An antibody Fv against a TonB C-terminal domain-containing protein

The binder covered a surface of strands and an adjoining helical segment on a TonB C-terminal domain-containing protein from Flavobacteriaceae. In this patch, hydrophobic side chains lay among polar and charged ones.

Target sequence: MLRRTLSFLFFILLCTSCEYFWSSSSTSKSNLEVANTIIDFTKVDTYPVFSDCENYAESDNQKDCFYKMLPQKLGESLSKEDIKVKKVVNDVAWIDILIDNTGRTSLVDIISTTEIDEQIPDFRKIIEQSINRLPTMFPAKKQGILVRSQYRMAIEVKTI

Starting Fv: VH: QVQLQQSGAELMKPGASVKISCKATGYDFTFGNMEWVKQRPGHGLEWIGEIGLYRLKPHYNEKFKGKATFTADKSSNTAYMQLSSLTSEDSAVYYCARIALRGGRSIYYWGQGTSVTVSS VL: DIKMTQSPSSMYASLGERVTITCKASQDIDNYLNWFQQKPGKSPKTLIYRASKLADGVPSRFSGSGSGQDYSLTISSLEYEDMGIYYCLQMYRGPRTFGSGTKLEIK

The predicted pose of the binder on its target:
């Protein structure tokens, strides 16, 4: 009687230790931030226009508004993703985006690192989906013609 | 055009270290990574690892941790790989390579290769 | 690690023949696959990127196809200059991994 009750209490303590060990597991959250630097490959006369920038004349203010709004809008779109990592990540990926002659944005390509790809398995899909959520813009113009334009941006990946 | 120029062939003794350089031109040095690849006769191609050139952060294939060390100098547009504690198994041709994103294309460009021979 | 199973390991083919080389990945790699050609004493040259896209200056007789885990490189009509070793490379996850290579020789 007494030996079997002690053995039963010992099993309960072992189960409690397993729960404690199991519950100590955690994952870290990661933050995707868009760097403010934008590289323009197209040299357009008028940059694409977000609705937030509609009131600017054709001037340097129009360009500055686009350069401010593009990283901001993409960052807001990326913030909708819940990203979990197993290890500390502090790395950078490069993306090329296309804004076509109808004002729609798409991912052209991405250069990631193997650490980002390992820690965030859906990274490319997350970036692509976030770009596809960008609002339609008025497209760029060159010599009075609506044109496509292409930009390169850095995505910083940090564990928070 | 994107070009990767590697340092010349090396004849090394066992136990020594060697440092291979890879100078990049025709593409902004910091946009992406530099990758390193080993080729032994009859053994195909092995990826050694990469270095992110913006933050100079290396990532190694587990097989080469402790063997290879990556560095880079942004001011000279040059990446480096050091191989330590050389053995005959390190005798190979080593390539640097990188992806350039140009005109909606992501193309690998390769250096000419650096032959390392470890003689006992 | 993602294993790339490339076949055949070597082959002989005649001029003008249609040649197909395959790579199978151990998991879905979402078309992040490159094909390279390496001639003796030379560095690899990119033929195909993103599974199916032809690199600049590569003859149109080369094509890539496939999706998921299964990919192919096709030479529609073999020419003498196509002799060499062909490799696939997956770029979906680290470590980057190559196929074992296919040596193509002309009969």
């Amino acid at each position: 009687m007494l030996r079997r009750t002690l053995s039963f209490l010992f099993f309960i303590l072992l189960c409690t230790s397993c729960e404690y060990f199991w519950s100590s597991s955690s994952t870290s959250k990661s933050n995707l931030e868009v760097a403010n630097t934008i590289i323009d490959f197209t040299k357009v006369d008028t940059y694409p226009v977000f609705s937030d920038c509609e009131n600017y004349a054709e001037s340097d203010n129009q360009k500055d508004c686009f350069y401010k709004m593009l990283p901001q809008k993409l960052g807001e779109s990326l913030s909708k993703e819940d990203i979990k990592v197993k290890k500390v990540v502090n790395d950078v990926a490069w993306i090329d985006i296309l804004i076509d002659n109808t004002g729609r944005t798409s991912l052209v390509d991405i250069i990631s690192t193997t650490e980002i790809d390992e820690q965030i398995p859906d990274f490319r899909k997350i970036i692509e989906q976030s770009i596809n959520r960008l609002p339609t813009m008025f497209p760029a113009k060159k010599q009075g013609i609506l044109v496509r334009s292409q930009y390169r941006m850095a995505i910083e990946v940090k564990t928070i | 055009q994107v070009q990767l120029q590697q340092s010349g062939a090396e004849l090394m003794k066992p136990g020594a270290s060697v440092k291979i350089s890879c100078k990049a031109t025709g593409y902004d040095f910091t946009f992406g990574n530099m990758e390193w690849v080993k080729q032994r006769p009859g053994h195909g191609l092995e990826w050694i690892g990469e270095i992110g050139l913006y933050r100079l952060k290396p990532h190694y294939n587990e097989k080469f941790k402790g063997k290879a060390t990556f560095t880079a100098d942004k001011s000279s547009n040059t990446a480096y790989m050091q191989l330590s504690s050389l053995t005959s198994e390190d005798s190979a041709v080593y390539y640097c390579a990188r992806i350039a994103l140009r005109g909606g294309r992501s193309i690998y460009y390769w250096g000419q290769g650096t032959s390392v021979t470890v003689s006992s | 690690d993602i294993k790339m199973t490339q076949s055949p390991s070597s082959m002989y083919a005649s001029l003008g023949e249609r040649v197909t080389i395959t790579c199978k990945a151990s998991q879905d790699i979402d078309n992040y696959l490159n094909w390279f050609q390496q001639k003796p004493g030379k560095s690899p040259k990119t033929l195909i990127y993103r599974a199916s896209k032809l690199a600049d200056g590569v003859p149109s007789r080369f094509s890539g196809s496939g999706s998921g885990q299964d990919y192919s490189l096709t030479i529609s009509s073999l020419e003498y200059e196509d002799m060499g070793i062909y490799y696939c490379l997956q770029m979906y996850r680290g470590p980057r991994t190559f196929g074992s290579g296919t040596k193509l020789e002309i009969k």

Numbering is sequential along each chain; binder residues are marked VH or VL, and unmarked residues belong to the target. All structures and outcomes were computed, and none was tested experimentally. Each mutant was made from, and compared with, the current lead, initially the starting Fv.

1. VH Arg55Asn, in CDR-H2, strengthened predicted binding and became the current lead. The arginine had formed a salt bridge with Glu156 but also lay near the positive Lys158. Asparagine gave up both interactions while still resting against Val92, suggesting that relief from repulsion outweighed the lost ion pair.

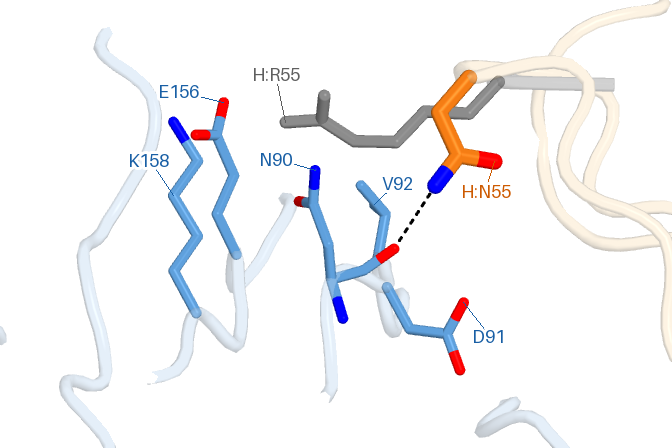
VH Arg55Asn near Val92, Glu156 and Lys158, with the old side chain gray, the new one orange and target residues blue. The close-ups each come from a single predicted structure, whose polar contacts are dashed; the description keeps to bonds found in a majority of the models.

2. VH Phe31Tyr + VL Asp30Ser left predicted binding about the same and was not kept. In CDR-H1, tyrosine lay against Ile39, Trp94 and Arg152 as phenylalanine had, its hydroxyl adding no hydrogen bond. Neither residue at VH-distal VL position 30 engaged the target steadily.

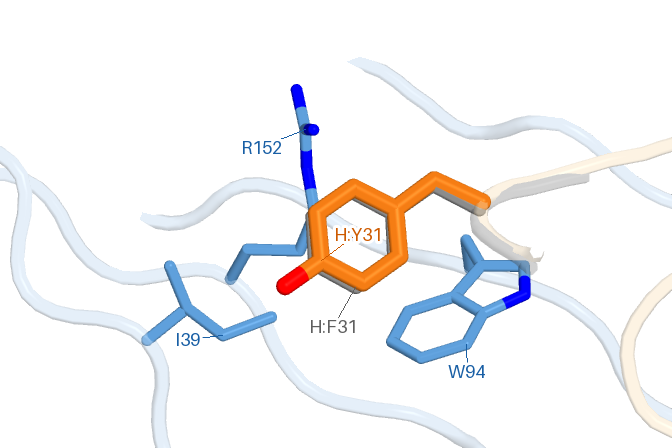
VH Phe31Tyr beside Ile39, Trp94 and Arg152.

3. VH Leu101Glu, in CDR-H3, was neutral in the calculation, so the current lead stood. Leucine had covered Asp96, Asp109, Ile110 and Ile111 and made a backbone hydrogen bond to Arg152. Glutamate instead met Phe41 in a shifted pose. New interactions, including a salt bridge from VH Lys57 to Glu115, may have offset the losses.

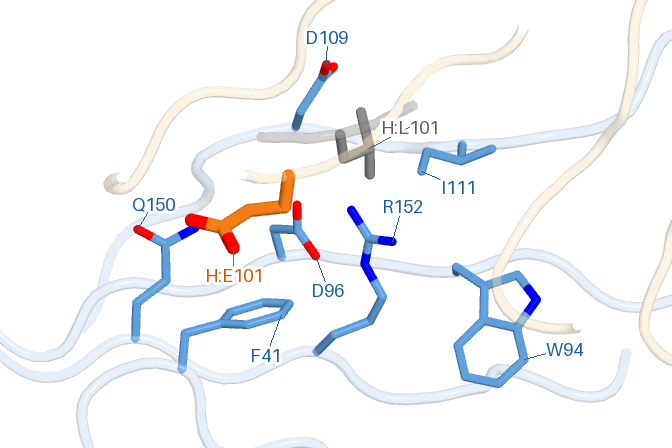
VH Leu101Glu with Phe41, Asp96, Asp109, Ile111 and Arg152.

4. VH Leu101Val made little difference to predicted stability and was set aside. The shorter side chain no longer reached Asp96 or Ile110, but retained Asp109, Ile111 and the backbone bond to Arg152. Leucine's full reach thus appeared dispensable.

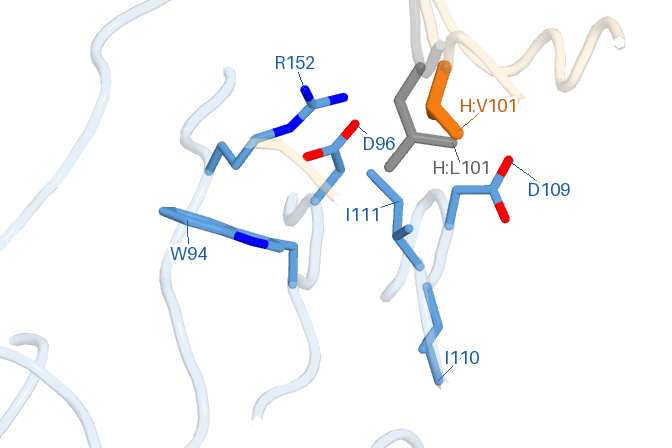
VH Leu101Val among Asp96, Asp109, Ile110, Ile111 and Arg152.

5. VH Phe31Gln was predicted to stabilize the complex and was carried forward. Glutamine preserved the packing against Ile39, Trp94 and Arg152 and added a hydrogen bond to Arg152. A flexible amide could apparently both fill the site and pair with the arginine, which neither aromatic residue had done.

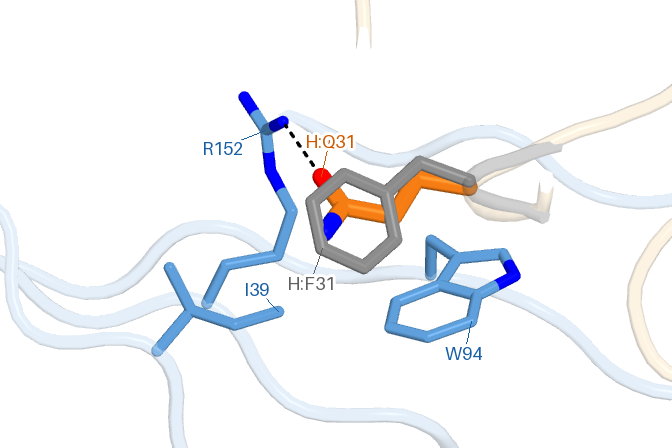
VH Phe31Gln with Ile39, Trp94 and Arg152.

6. VH Thr30Ile, in CDR-H1, did not appreciably alter predicted binding and was not adopted. Both residues hydrogen-bonded to Trp94 through their own backbone, which probably made the side chain unimportant.

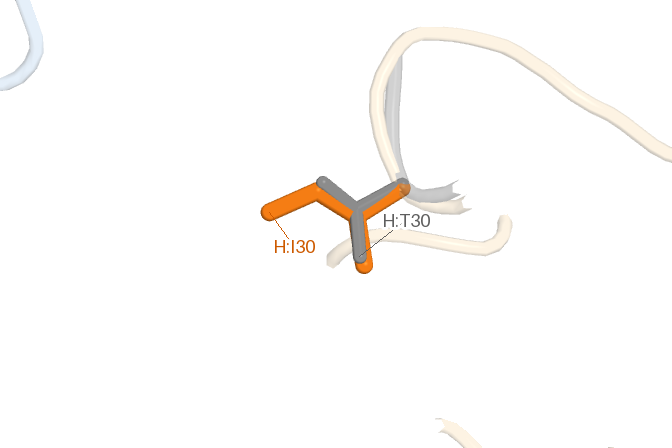
VH Thr30Ile, with no target residue near enough to draw.

7. VH Asn33Gly, also in CDR-H1, was strongly disfavored by the calculation and was discarded. Asparagine had hydrogen-bonded to the backbone of Ser112, whereas glycine made no lasting contact. Losing this anchor, perhaps together with greater loop flexibility, was the likely cause.

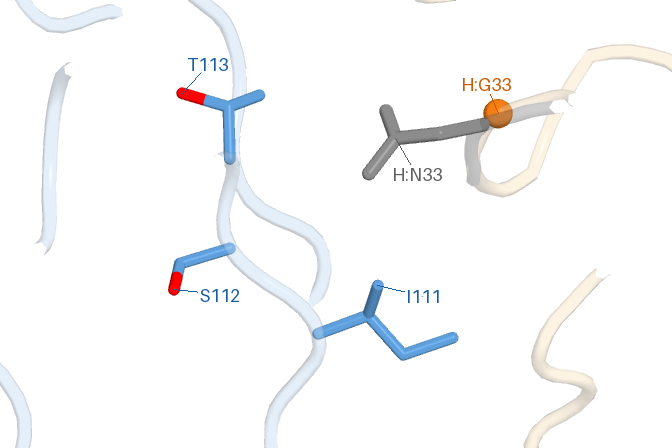
VH Asn33Gly beside Ile111, Ser112 and Thr113.

8. With VH Leu101Ile + VH Gly104Glu, predicted binding was stronger, and both replacements entered the current lead. Isoleucine lost leucine's packing against Ile110 and Arg152 but kept Asp96, Asp109, Ile111 and the backbone bond to Arg152. Where glycine had only grazed Val108 and Asp109, glutamate formed a salt bridge with Arg148. Nearby, the VH Gly103 backbone gained a hydrogen bond to Gln150, while in CDR-H2, VH Asn55 left Asn90 and Val92 to bond with Asp91. The new ion pair was a plausible contributor, but neither replacement was tested alone.

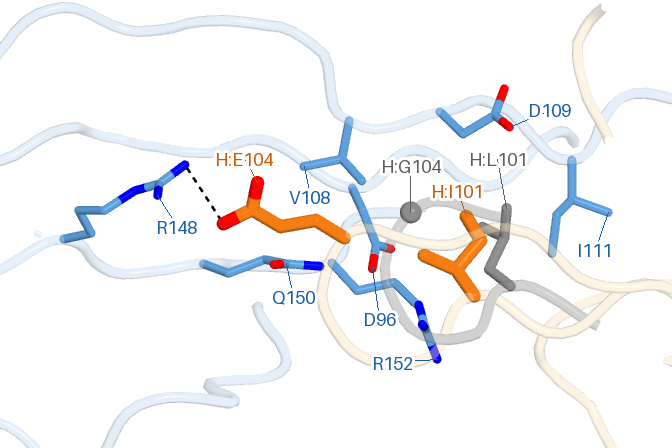
VH Leu101Ile + VH Gly104Glu with Asp96, Asp109, Ile111, Arg148, Gln150 and Arg152.

9. VH Gly103Thr, in CDR-H3, weakened predicted binding and was dropped. The backbone bond to Gln150 survived, so the local contacts did not explain the result. A branched residue may have strained the loop; farther away, contacts shifted and VH Asn55 lost its bond to Asp91.

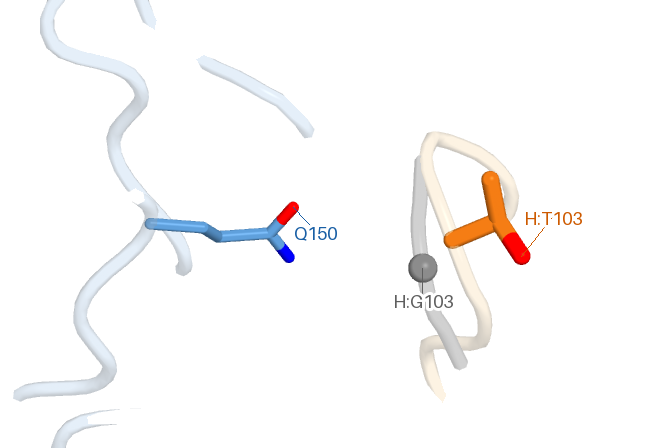
VH Gly103Thr next to Gln150.

10. VH Thr30Ile, tried again on the newer lead, left predicted stability essentially unchanged and was not retained. As before, the backbone bond to Trp94 persisted and isoleucine added no contact.

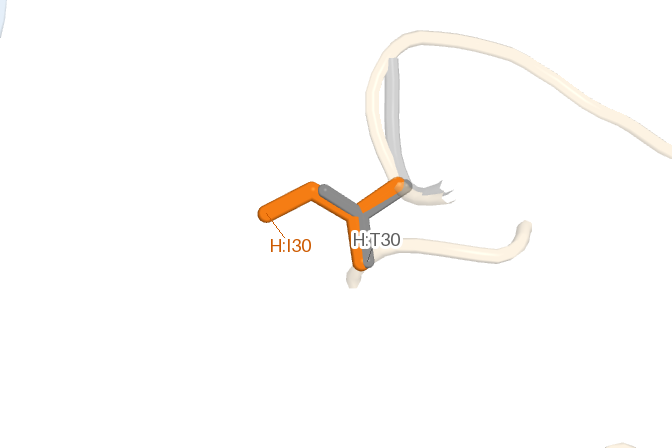
VH Thr30Ile, without any target residue close enough to show.

11. VL Gly94Tyr, in CDR-L3, was heavily disfavored by the calculation and was not pursued. Glycine had just brushed Thr114. The mutant could not be placed reliably on the target, so its contacts were unknown, although a bulky ring may have crowded this helical segment.

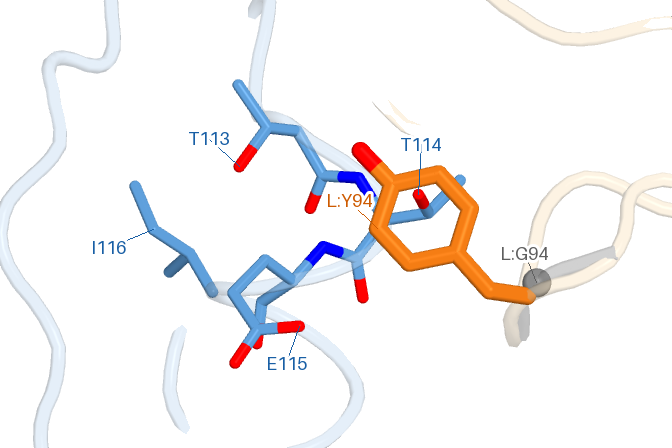
VL Gly94Tyr laid onto the earlier design's pose, near Thr113, Thr114, Glu115 and Ile116.

12. VH Gly32Leu, in CDR-H1, was predicted to destabilize the complex markedly, and the current lead remained. Glycine had made only glancing contact with Trp94 and Ile111. Leucine packed against Ile111, but the backbone bond to Trp94 moved from VH Thr30 to VH Gln31, suggesting that the added bulk displaced the loop.

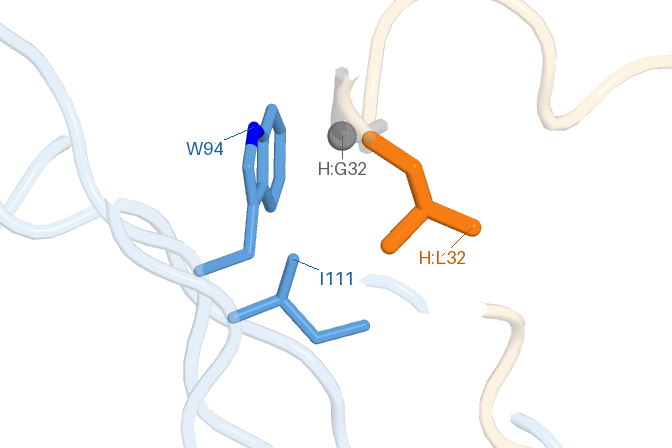
VH Gly32Leu with Trp94 and Ile111.

13. Predicted binding was far weaker with VH Ile101Pro, which was not kept. Proline touched Arg152 but lost the backbone bond to it and the packing against Asp96, Asp109 and Ile111. VH Tyr27 also disengaged from Arg152. Because glutamate had shed similar contacts at little cost, proline's rigid backbone may have been the greater problem.

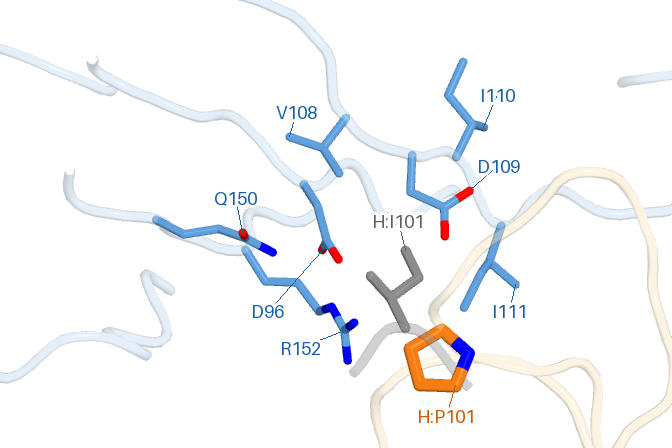
VH Ile101Pro among Asp96, Asp109, Ile111 and Arg152.

14. VH Tyr27Phe, in CDR-H1, was neither favored nor disfavored by the calculation and was left out. Tyrosine had packed against Arg152 and hydrogen-bonded to it, while phenylalanine made no stable contact. The interaction seemed expendable, perhaps because VH Gln31 and VH Ile101 still engaged that arginine.

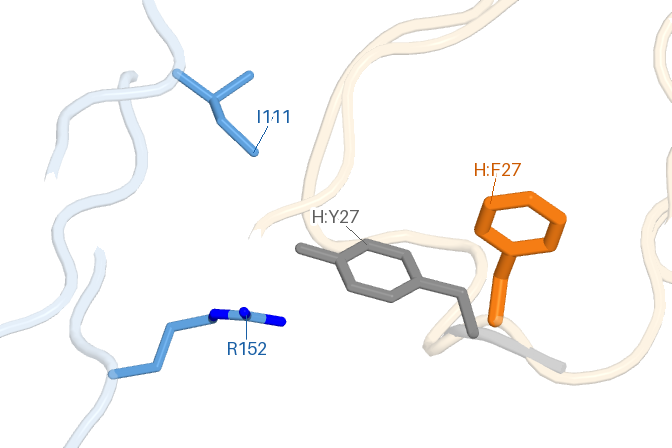
VH Tyr27Phe near Ile111 and Arg152.

The best design was mutant 8, carrying VH Phe31Gln + Arg55Asn + Leu101Ile + Gly104Glu. Its interface was modelled with confidence, and its predicted binding was far stronger than that of the starting Fv.

Final Fv: VH: QVQLQQSGAELMKPGASVKISCKATGYDFTQGNMEWVKQRPGHGLEWIGEIGLYNLKPHYNEKFKGKATFTADKSSNTAYMQLSSLTSEDSAVYYCARIAIRGERSIYYWGQGTSVTVSS VL: DIKMTQSPSSMYASLGERVTITCKASQDIDNYLNWFQQKPGKSPKTLIYRASKLADGVPSRFSGSGSGQDYSLTISSLEYEDMGIYYCLQMYRGPRTFGSGTKLEIK

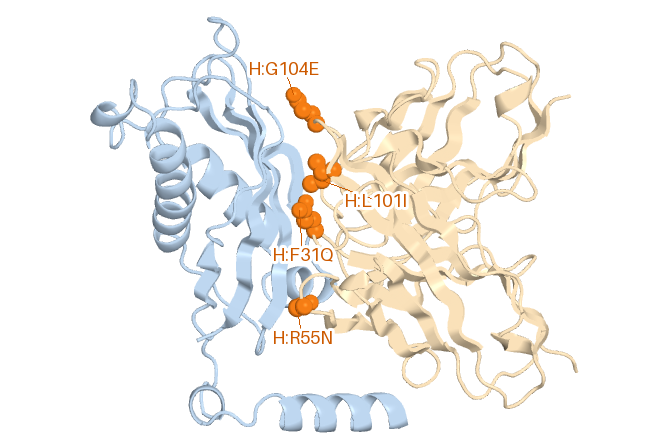
The final complex, with the target pale blue, the binder pale orange and side chains differing from the start as orange spheres.

The predictions favored polar partners around a hydrophobic patch formed by Trp94 and Ile111: glutamine at VH 31 for Arg152, asparagine at VH 33 for the Ser112 backbone, and neutral asparagine rather than arginine at VH 55. Isoleucine at VH 101 was favored jointly with glutamate at VH 104, facing Arg148, although VH 101 accepted several side chains. VH Glu50 on Thr114, VH Tyr54 on Val92 and Trp94, VH His59 on Asp91 and VL Arg93 on Pro121 also supported the modelled interface but were never varied. VH 27 and VH 30 tolerated the replacements tried. The calculation argued against removing the VH Asn33 side chain, placing proline at VH 101, or putting bulky or branched residues in place of the glycines at VH 32, VH 103 and VL 94.